# Substitutions in an antibody Fv against a Vibrionales lipoprotein

An arginine stood out on a strand of the target, a lipoprotein from Vibrionales: it met both a glutamate and a tyrosine of the starting antibody. All structures and outcomes here were model predictions, and none was measured.

Target sequence: MIFTPSSQPVEHGPALCDALKDFLIANKSTFQDKLIPDLSYIDDMAHNVNGIEIQSVNHLAENRYQIEYSYDWELFLGCSDINQSGTGHDHIRFTLDPEGQINMEYLFPDELDTSDEL

Starting design: VH: QVQLQQSGPRLVRPSQTLSLTCAISGDSISKNLAYWSWIRQSPSRGLEWLGRTAYLDKWINDYAVSVKSRITVNPDTSRNQFTLQLNSVTPEDTALYYCARDGYDDGGVYVYAFAYWGQGTLVTVSS VL: QSALTQPASVSGSPGQSITISCTGTSSDGRRFYYVNWYQQHPDKAPKVLLYEDNNRASGVSSRFSGSKSGNTASLTISGLQAEDQADYHCSSYGIGIGEVFGGGTKLTVL

Predicted structure:
Amino acid sequence: MIFTPSSQPVEHGPALCDALKDFLIANKSTFQDKLIPDLSYIDDMAHNVNGIEIQSVNHLAENRYQIEYSYDWELFLGCSDINQSGTGHDHIRFTLDPEGQINMEYLFPDELDTSDEL
Amino acid sequence: QVQLQQSGPRLVRPSQTLSLTCAISGDSISKNLAYWSWIRQSPSRGLEWLGRTAYLDKWINDYAVSVKSRITVNPDTSRNQFTLQLNSVTPEDTALYYCARDGYDDGGVYVYAFAYWGQGTLVTVSS
Amino acid sequence: QSALTQPASVSGSPGQSITISCTGTSSDGRRFYYVNWYQQHPDKAPKVLLYEDNNRASGVSSRFSGSKSGNTASLTISGLQAEDQADYHCSSYGIGIGEVFGGGTKLTVL
Repeated sequence: MIFTPSSQPVEHGPALCDALKDFLIANKSTFQDKLIPDLSYIDDMAHNVNGIEIQSVNHLAENRYQIEYSYDWELFLGCSDINQSGTGHDHIRFTLDPEGQINMEYLFPDELDTSDEL
Repeated sequence: QVQLQQSGPRLVRPSQTLSLTCAISGDSISKNLAYWSWIRQSPSRGLEWLGRTAYLDKWINDYAVSVKSRITVNPDTSRNQFTLQLNSVTPEDTALYYCARDGYDDGGVYVYAFAYWGQGTLVTVSS
Repeated sequence: QSALTQPASVSGSPGQSITISCTGTSSDGRRFYYVNWYQQHPDKAPKVLLYEDNNRASGVSSRFSGSKSGNTASLTISGLQAEDQADYHCSSYGIGIGEVFGGGTKLTVL
């Protein structure tokens, strides 16, 4: 996904974080499923509701940033009529290249498209 | 500088609740991007992360699966401290307990590692 | 049980290089992020050596280096010195898992 910076060359730093956050929120449907873990560590019946919530974007160094996010889950135990819910919290890092390409730093070599887009 | 000072009892009886406190100086417990954790160490298990609290637009908690049914970590903003409560302890909970901060600025780079640790509290669970 | 496996001990003579491994073995899709390395001397809290696989924390000697290939991270100590005798821990963060430590490696300097 391509972020369009307000100036060229891109001036990396904390000042860019609000614009990156707004862009990521607007485009979260393209990547959010890769950020929600297998919830079976909670219970086999646990499932995500409402995707992710992006809480902050922060500058780490140079062209590198981090997303802090949460994901809600629900657990329905139909036979006991017990419902439980909770929230997981995680972060993921990304780079922003000079053309505005956002490259998420996924660590797992699974079926997910790990972009090396720079 | 950020310093973490632990307090709490060193002897706890089985089935009781282990309670420890970590007082923070040099920074606020509600500092954004700071994760405040409890970690324990024993000869049989090595280092074991137990759980954390953090302020990310609201207070959040995450707990290790191994203890999630028994653990509570609470922030106290008025005293700038956070607590560990571990219920229904057994001798297997005997360990050296640390509080630690994850997330810090290291020369202009924000690093997620445990750079600040309390002094440690050896807690023995026995009758 | 640890999802990160380290050798229980390693040894070397002064001036040599040694390497300590940290291998992820999680069956739940290996959602481990970057590996951190800690040095722990007796009766002291751990001290961060490396973060994000290969970056040295401020004040850490260039004799400490790290790498990662596939599911295995490595800490290399070159020019081994007597004060390097300590326990070494790896850790990682995983989405949905939280923080995980390896079992630790005792380094003996002969």

HC and LC mark the antibody's heavy and light chains, and residues with neither label belong to the target. Numbering is sequential along each chain.

## Trial 1: HC L33G

HC L33, in CDR-H1, rested against target N58. Replacing it with glycine improved predicted affinity, and the substitution was kept. Glycine made no steady contact, and hydrogen bonds from HC Y112 to Q66 and LC Y34 to R64 disappeared. These losses did not explain the gain, although glycine may have eased crowding or backbone strain.

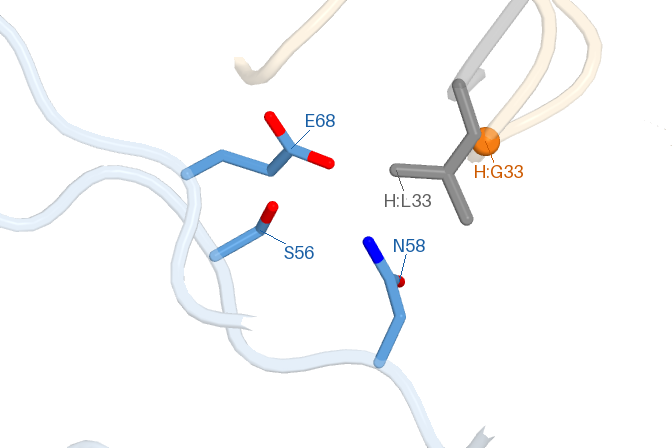
HC L33G beside target S56, N58 and E68, with the old side chain gray, the new one orange and target residues blue. Here and below, any dashes link polar atoms that lie close in one sampled model; some don't hold up in repeat predictions, and the text doesn't count them.

## Trial 2: HC G107N

HC G107, in CDR-H3, had no stable target contact. With asparagine there, predicted binding moved downward. Asparagine also made no contact. HC Y112 traded L60 for H91, HC V109 left A61, and HC Y110 lost its backbone hydrogen bond with L60. Glycine probably allowed a loop shape that supported the original contacts.

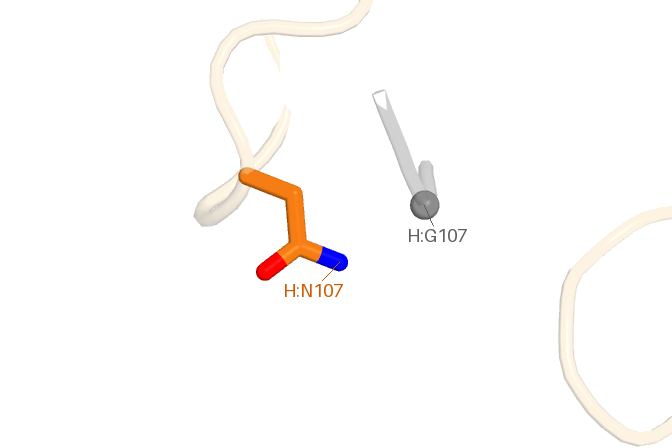
HC G107N, with the old binder laid onto the new pose.

## Trial 3: HC R52G

HC R52, in CDR-H2, only grazed target H89. The predicted outcome of changing it to glycine was a loss of affinity. Glycine made no contact, the pose shifted, and HC N32 and HC Y110 lost contacts with N58 and L60, respectively. The arginine may have braced the surrounding loops.

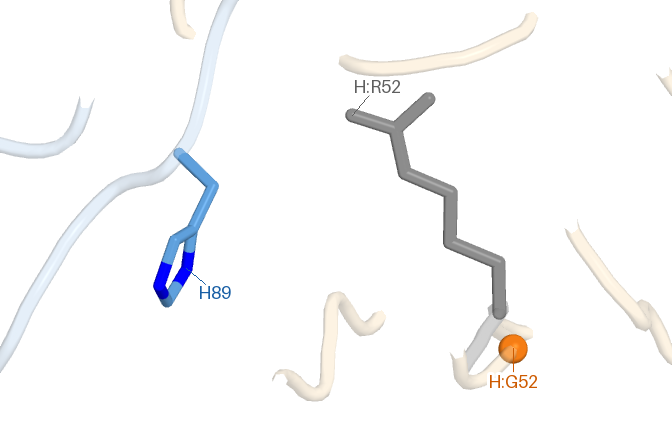
HC R52G with target H89.

## Trial 4: LC E52N and LC G96K

LC E52, in CDR-L2, formed salt bridges with target R64 and R93, while the backbone of LC G96, in CDR-L3, hydrogen-bonded to D90. Together, LC E52N and LC G96K brought a steep decline in predicted affinity from the best design so far. The antibody could no longer be placed reliably. Removing the charge that paired with the arginines was a plausible cause, but lysine could also have distorted CDR-L3.

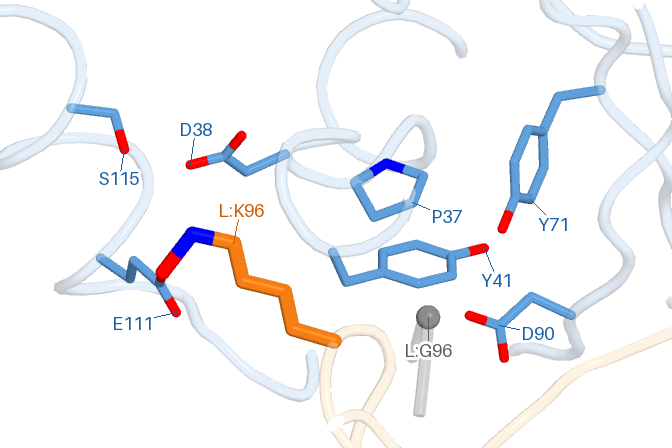
LC G96K with target residues including P37, D38, Y41 and D90.

## Trial 5: HC N32Y

HC N32, in CDR-H1, hydrogen-bonded to target N58. The main finding for tyrosine there was that it weakened the modelled interaction. The ring found no steady partner, and the salt bridge from HC D57 to K21 was lost. Tyrosine was probably too long to reproduce the bond to N58.

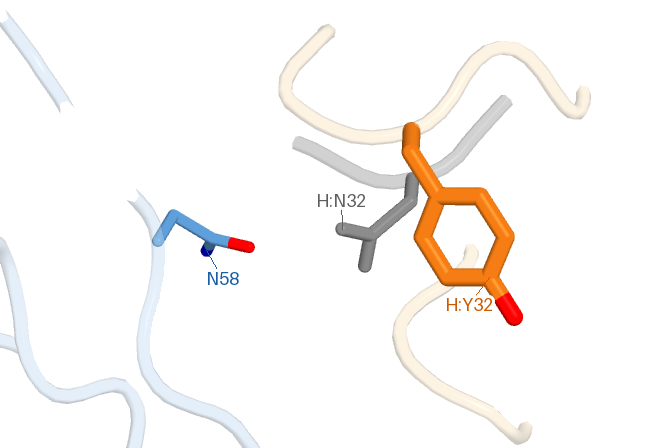
HC N32Y with target N58.

## Trial 6: LC Y34E

LC Y34, in CDR-L1, lay against target R93 and hydrogen-bonded to E105. According to the model, glutamate there likely diminished binding. It formed salt bridges with R64 and R93 but sat close to the negative E105, and CDR-H3 lost packing at L60 and A61. Repulsion and the missing ring may have outweighed the new charge pairs.

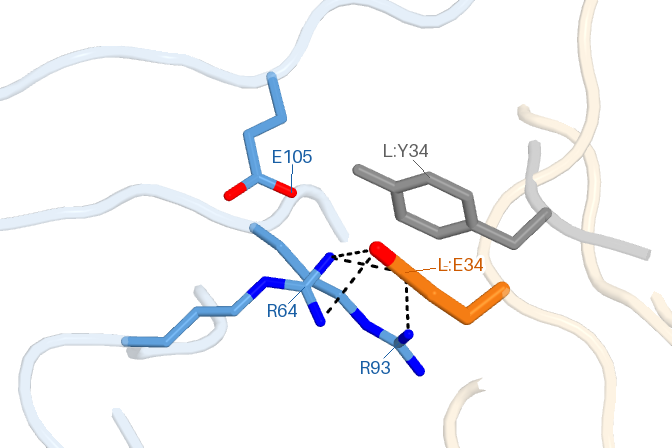
LC Y34E with target R64, R93 and E105.

## Trial 7: LC F32V

LC F32, in CDR-L1, made no lasting target contact. A change to valine left predicted affinity about as it was and was not kept. Valine also stayed clear of the target, suggesting that the ring contributed little.

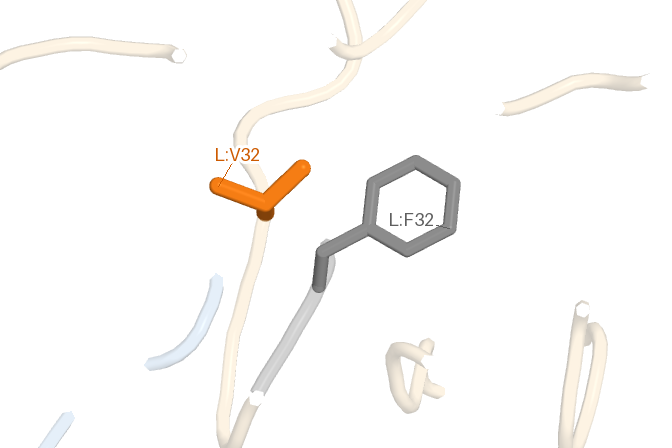
LC F32V, with the old binder laid onto the new pose.

## Trial 8: HC Y110P

HC Y110, in CDR-H3, packed against target L60, and their backbones shared a hydrogen bond. With proline, the direction of predicted binding was downward. Proline touched L60 and A61, but the hydrogen bond vanished and the pose shifted. Its rigid ring and lack of an amide hydrogen probably suited backbone pairing poorly, and new HC Y112 contacts with Q66 and R93 did not compensate.

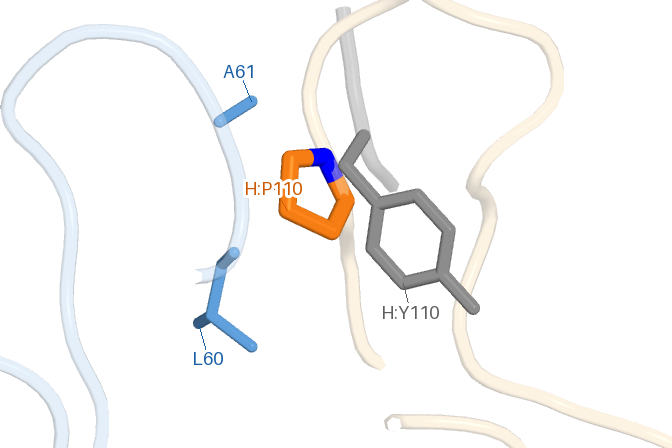
HC Y110P with target L60 and A61, the old binder laid onto the new pose.

## Trial 9: HC V109T and LC G98H

HC V109, in CDR-H3, touched target A61, whereas LC G98, in CDR-L3, had no steady contact. The predicted outcome of HC V109T with LC G98H was a gain of affinity, and both were carried forward. Threonine, similar to valine in shape, still touched A61, and histidine made no contact. The pose shifted, with LC I95 moving from D90 to Y41, plausibly a better partner for a nonpolar side chain. Neither substitution could be credited alone.

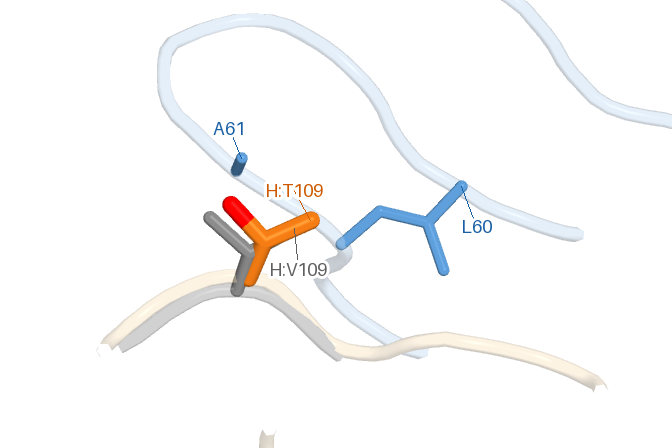
HC V109T with target L60 and A61.

## Trial 10: HC N32S

HC N32 still hydrogen-bonded to target N58. With serine, predicted affinity showed no real departure from the best design so far, and asparagine stayed. Serine preserved the bond, suggesting that a small polar group sufficed. HC D57 lost its salt bridge with K21 and approached Q55 and E53 at no evident net cost.

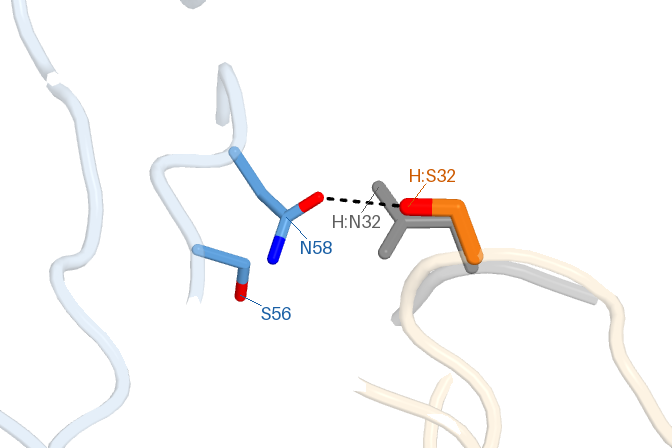
HC N32S with target S56 and N58.

## Trial 11: LC Y34R

LC Y34 now lay against target R93 and L107 and hydrogen-bonded to E105. The central result for arginine there was a greatly weakened predicted interaction. In a shifted pose, arginine touched L107, paired with D90 and hydrogen-bonded to the H91 backbone, while CDR-H3 lost contacts with L60 and A61. A positive charge was probably ill suited to the area around R64 and R93.

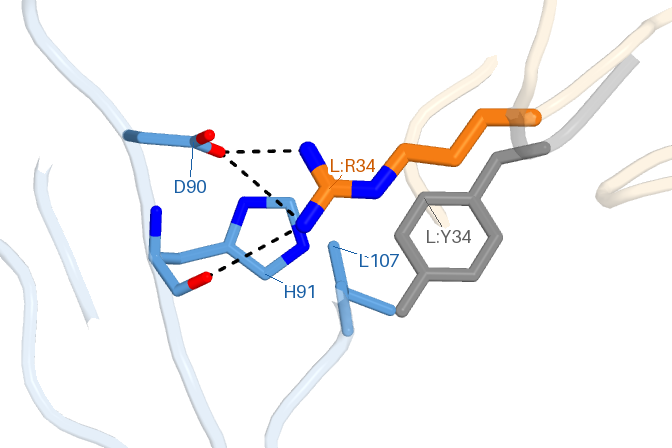
LC Y34R with target D90, H91 and L107, the old binder laid onto the new pose.

## Trial 12: HC N32Y

HC N32, the hydrogen-bond partner of target N58, was again changed to tyrosine, now alongside HC T109 and LC H98. The model indicated that this likely diminished binding. The ring settled against S56, but that packing apparently could not replace the bond that asparagine and serine both made.

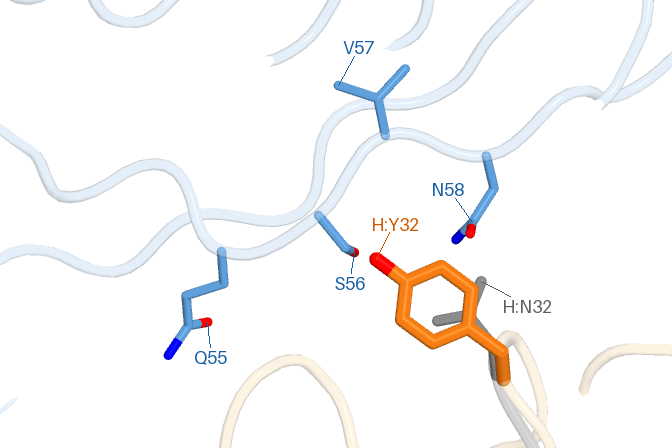
HC N32Y with target Q55, S56, V57 and N58.

## Trial 13: HC T109R

HC T109 sat against target A61. Substituting arginine left predicted affinity essentially as it was, so threonine remained. Arginine kept the A61 contact and added a salt bridge with target E62. The cost of desolvating and ordering a long, charged side chain may have cancelled the benefit.

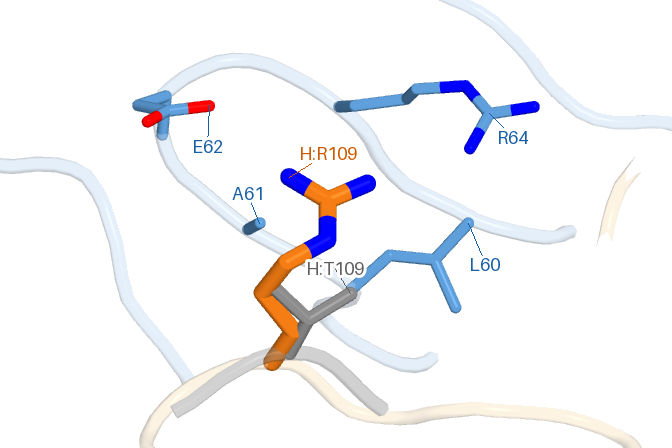
HC T109R with target L60, A61, E62 and R64.

## Trial 14: HC Y35H

HC Y35, in CDR-H1, had hydrogen-bonded to target E68 in the starting design but now only brushed it. With histidine, predicted binding moved upward, and the substitution was kept. Histidine hydrogen-bonded to E68, which also gained a salt bridge with HC R52. HC D57 exchanged its K21 salt bridge for a hydrogen bond to Q55, near the like charge of E53. The smaller polar ring probably fitted better against E68.

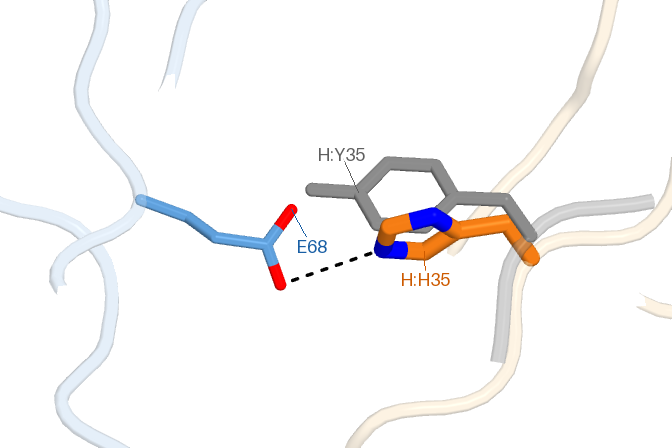
HC Y35H with target E68.

## Trial 15: LC R30I

LC R30, in CDR-L1, had initially touched target F108 but by now had no steady partner. The predicted outcome for isoleucine was no appreciable change in affinity, and it was not adopted. Isoleucine made no contact either. The salt bridge from HC R52 to E68 disappeared, suggesting that it was not essential.

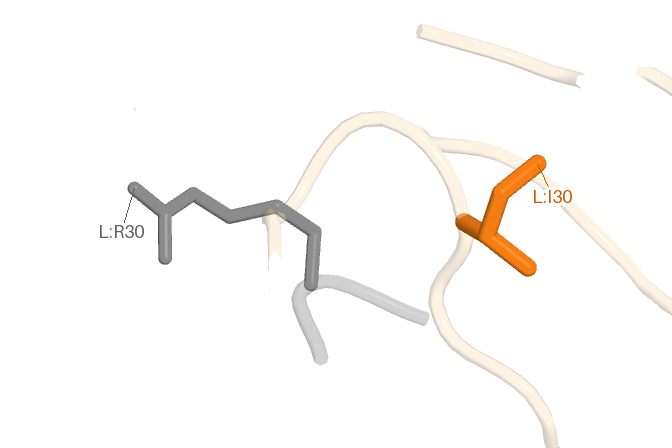
LC R30I, with the old binder laid onto the new pose.

## Trial 16: LC G29I and LC E52Q

LC G29, in CDR-L1, had no stable contact, while LC E52 still paired with target R64 and R93. Combining LC G29I and LC E52Q gave a large decline in predicted affinity from the best design so far. No reliable pose emerged. Glutamine has roughly glutamate's size without its charge, so lost salt bridges were a likely cause, as in trial 4. A strained CDR-L1 could not be excluded.

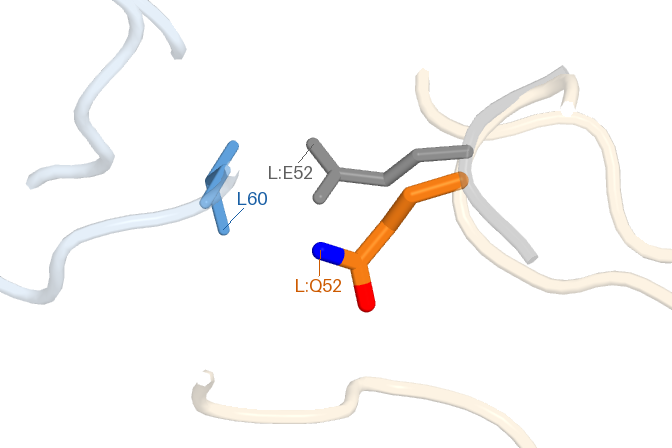
LC E52Q with target L60, the old binder laid onto the new pose.

## The final design

The best design overall came from trial 14 and carried HC L33G, HC Y35H, HC V109T and LC G98H. Its predicted binding was far better than that of the start, and its interface was modelled with confidence.

Final design: VH: QVQLQQSGPRLVRPSQTLSLTCAISGDSISKNGAHWSWIRQSPSRGLEWLGRTAYLDKWINDYAVSVKSRITVNPDTSRNQFTLQLNSVTPEDTALYYCARDGYDDGGTYVYAFAYWGQGTLVTVSS VL: QSALTQPASVSGSPGQSITISCTGTSSDGRRFYYVNWYQQHPDKAPKVLLYEDNNRASGVSSRFSGSKSGNTASLTISGLQAEDQADYHCSSYGIGIHEVFGGGTKLTVL

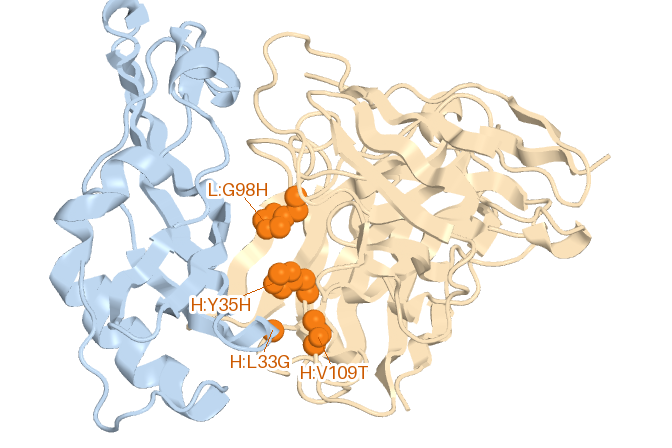
The final complex, with the target pale blue, the binder pale orange and side chains that differ from the start as orange spheres.

## What the predictions favored

On the light chain, the predictions favored an acid at LC 52 facing target R64 and R93, although that position was never changed alone. They preferred tyrosine at LC 34, against R93 and L107, to either charge. LC Y33, LC Y93 and LC I95 added packing at L107, H91 and the P37/Y41 patch, respectively.

On the heavy chain, they favored histidine at HC 35 for E68, a small hydrogen-bonding residue at HC 32 for N58, glycine over leucine at HC 33, and arginine over glycine at HC 52. CDR-H3 fared best with glycine at HC 107 and the backbone of HC Y110 paired with L60, while HC 109 tolerated varied side chains against A61.

The predictions argued against neutralizing LC 52, charging LC 34, placing a bulky ring at HC 32 or disturbing the backbone pairing at L60. An added salt bridge did not by itself ensure stronger predicted binding.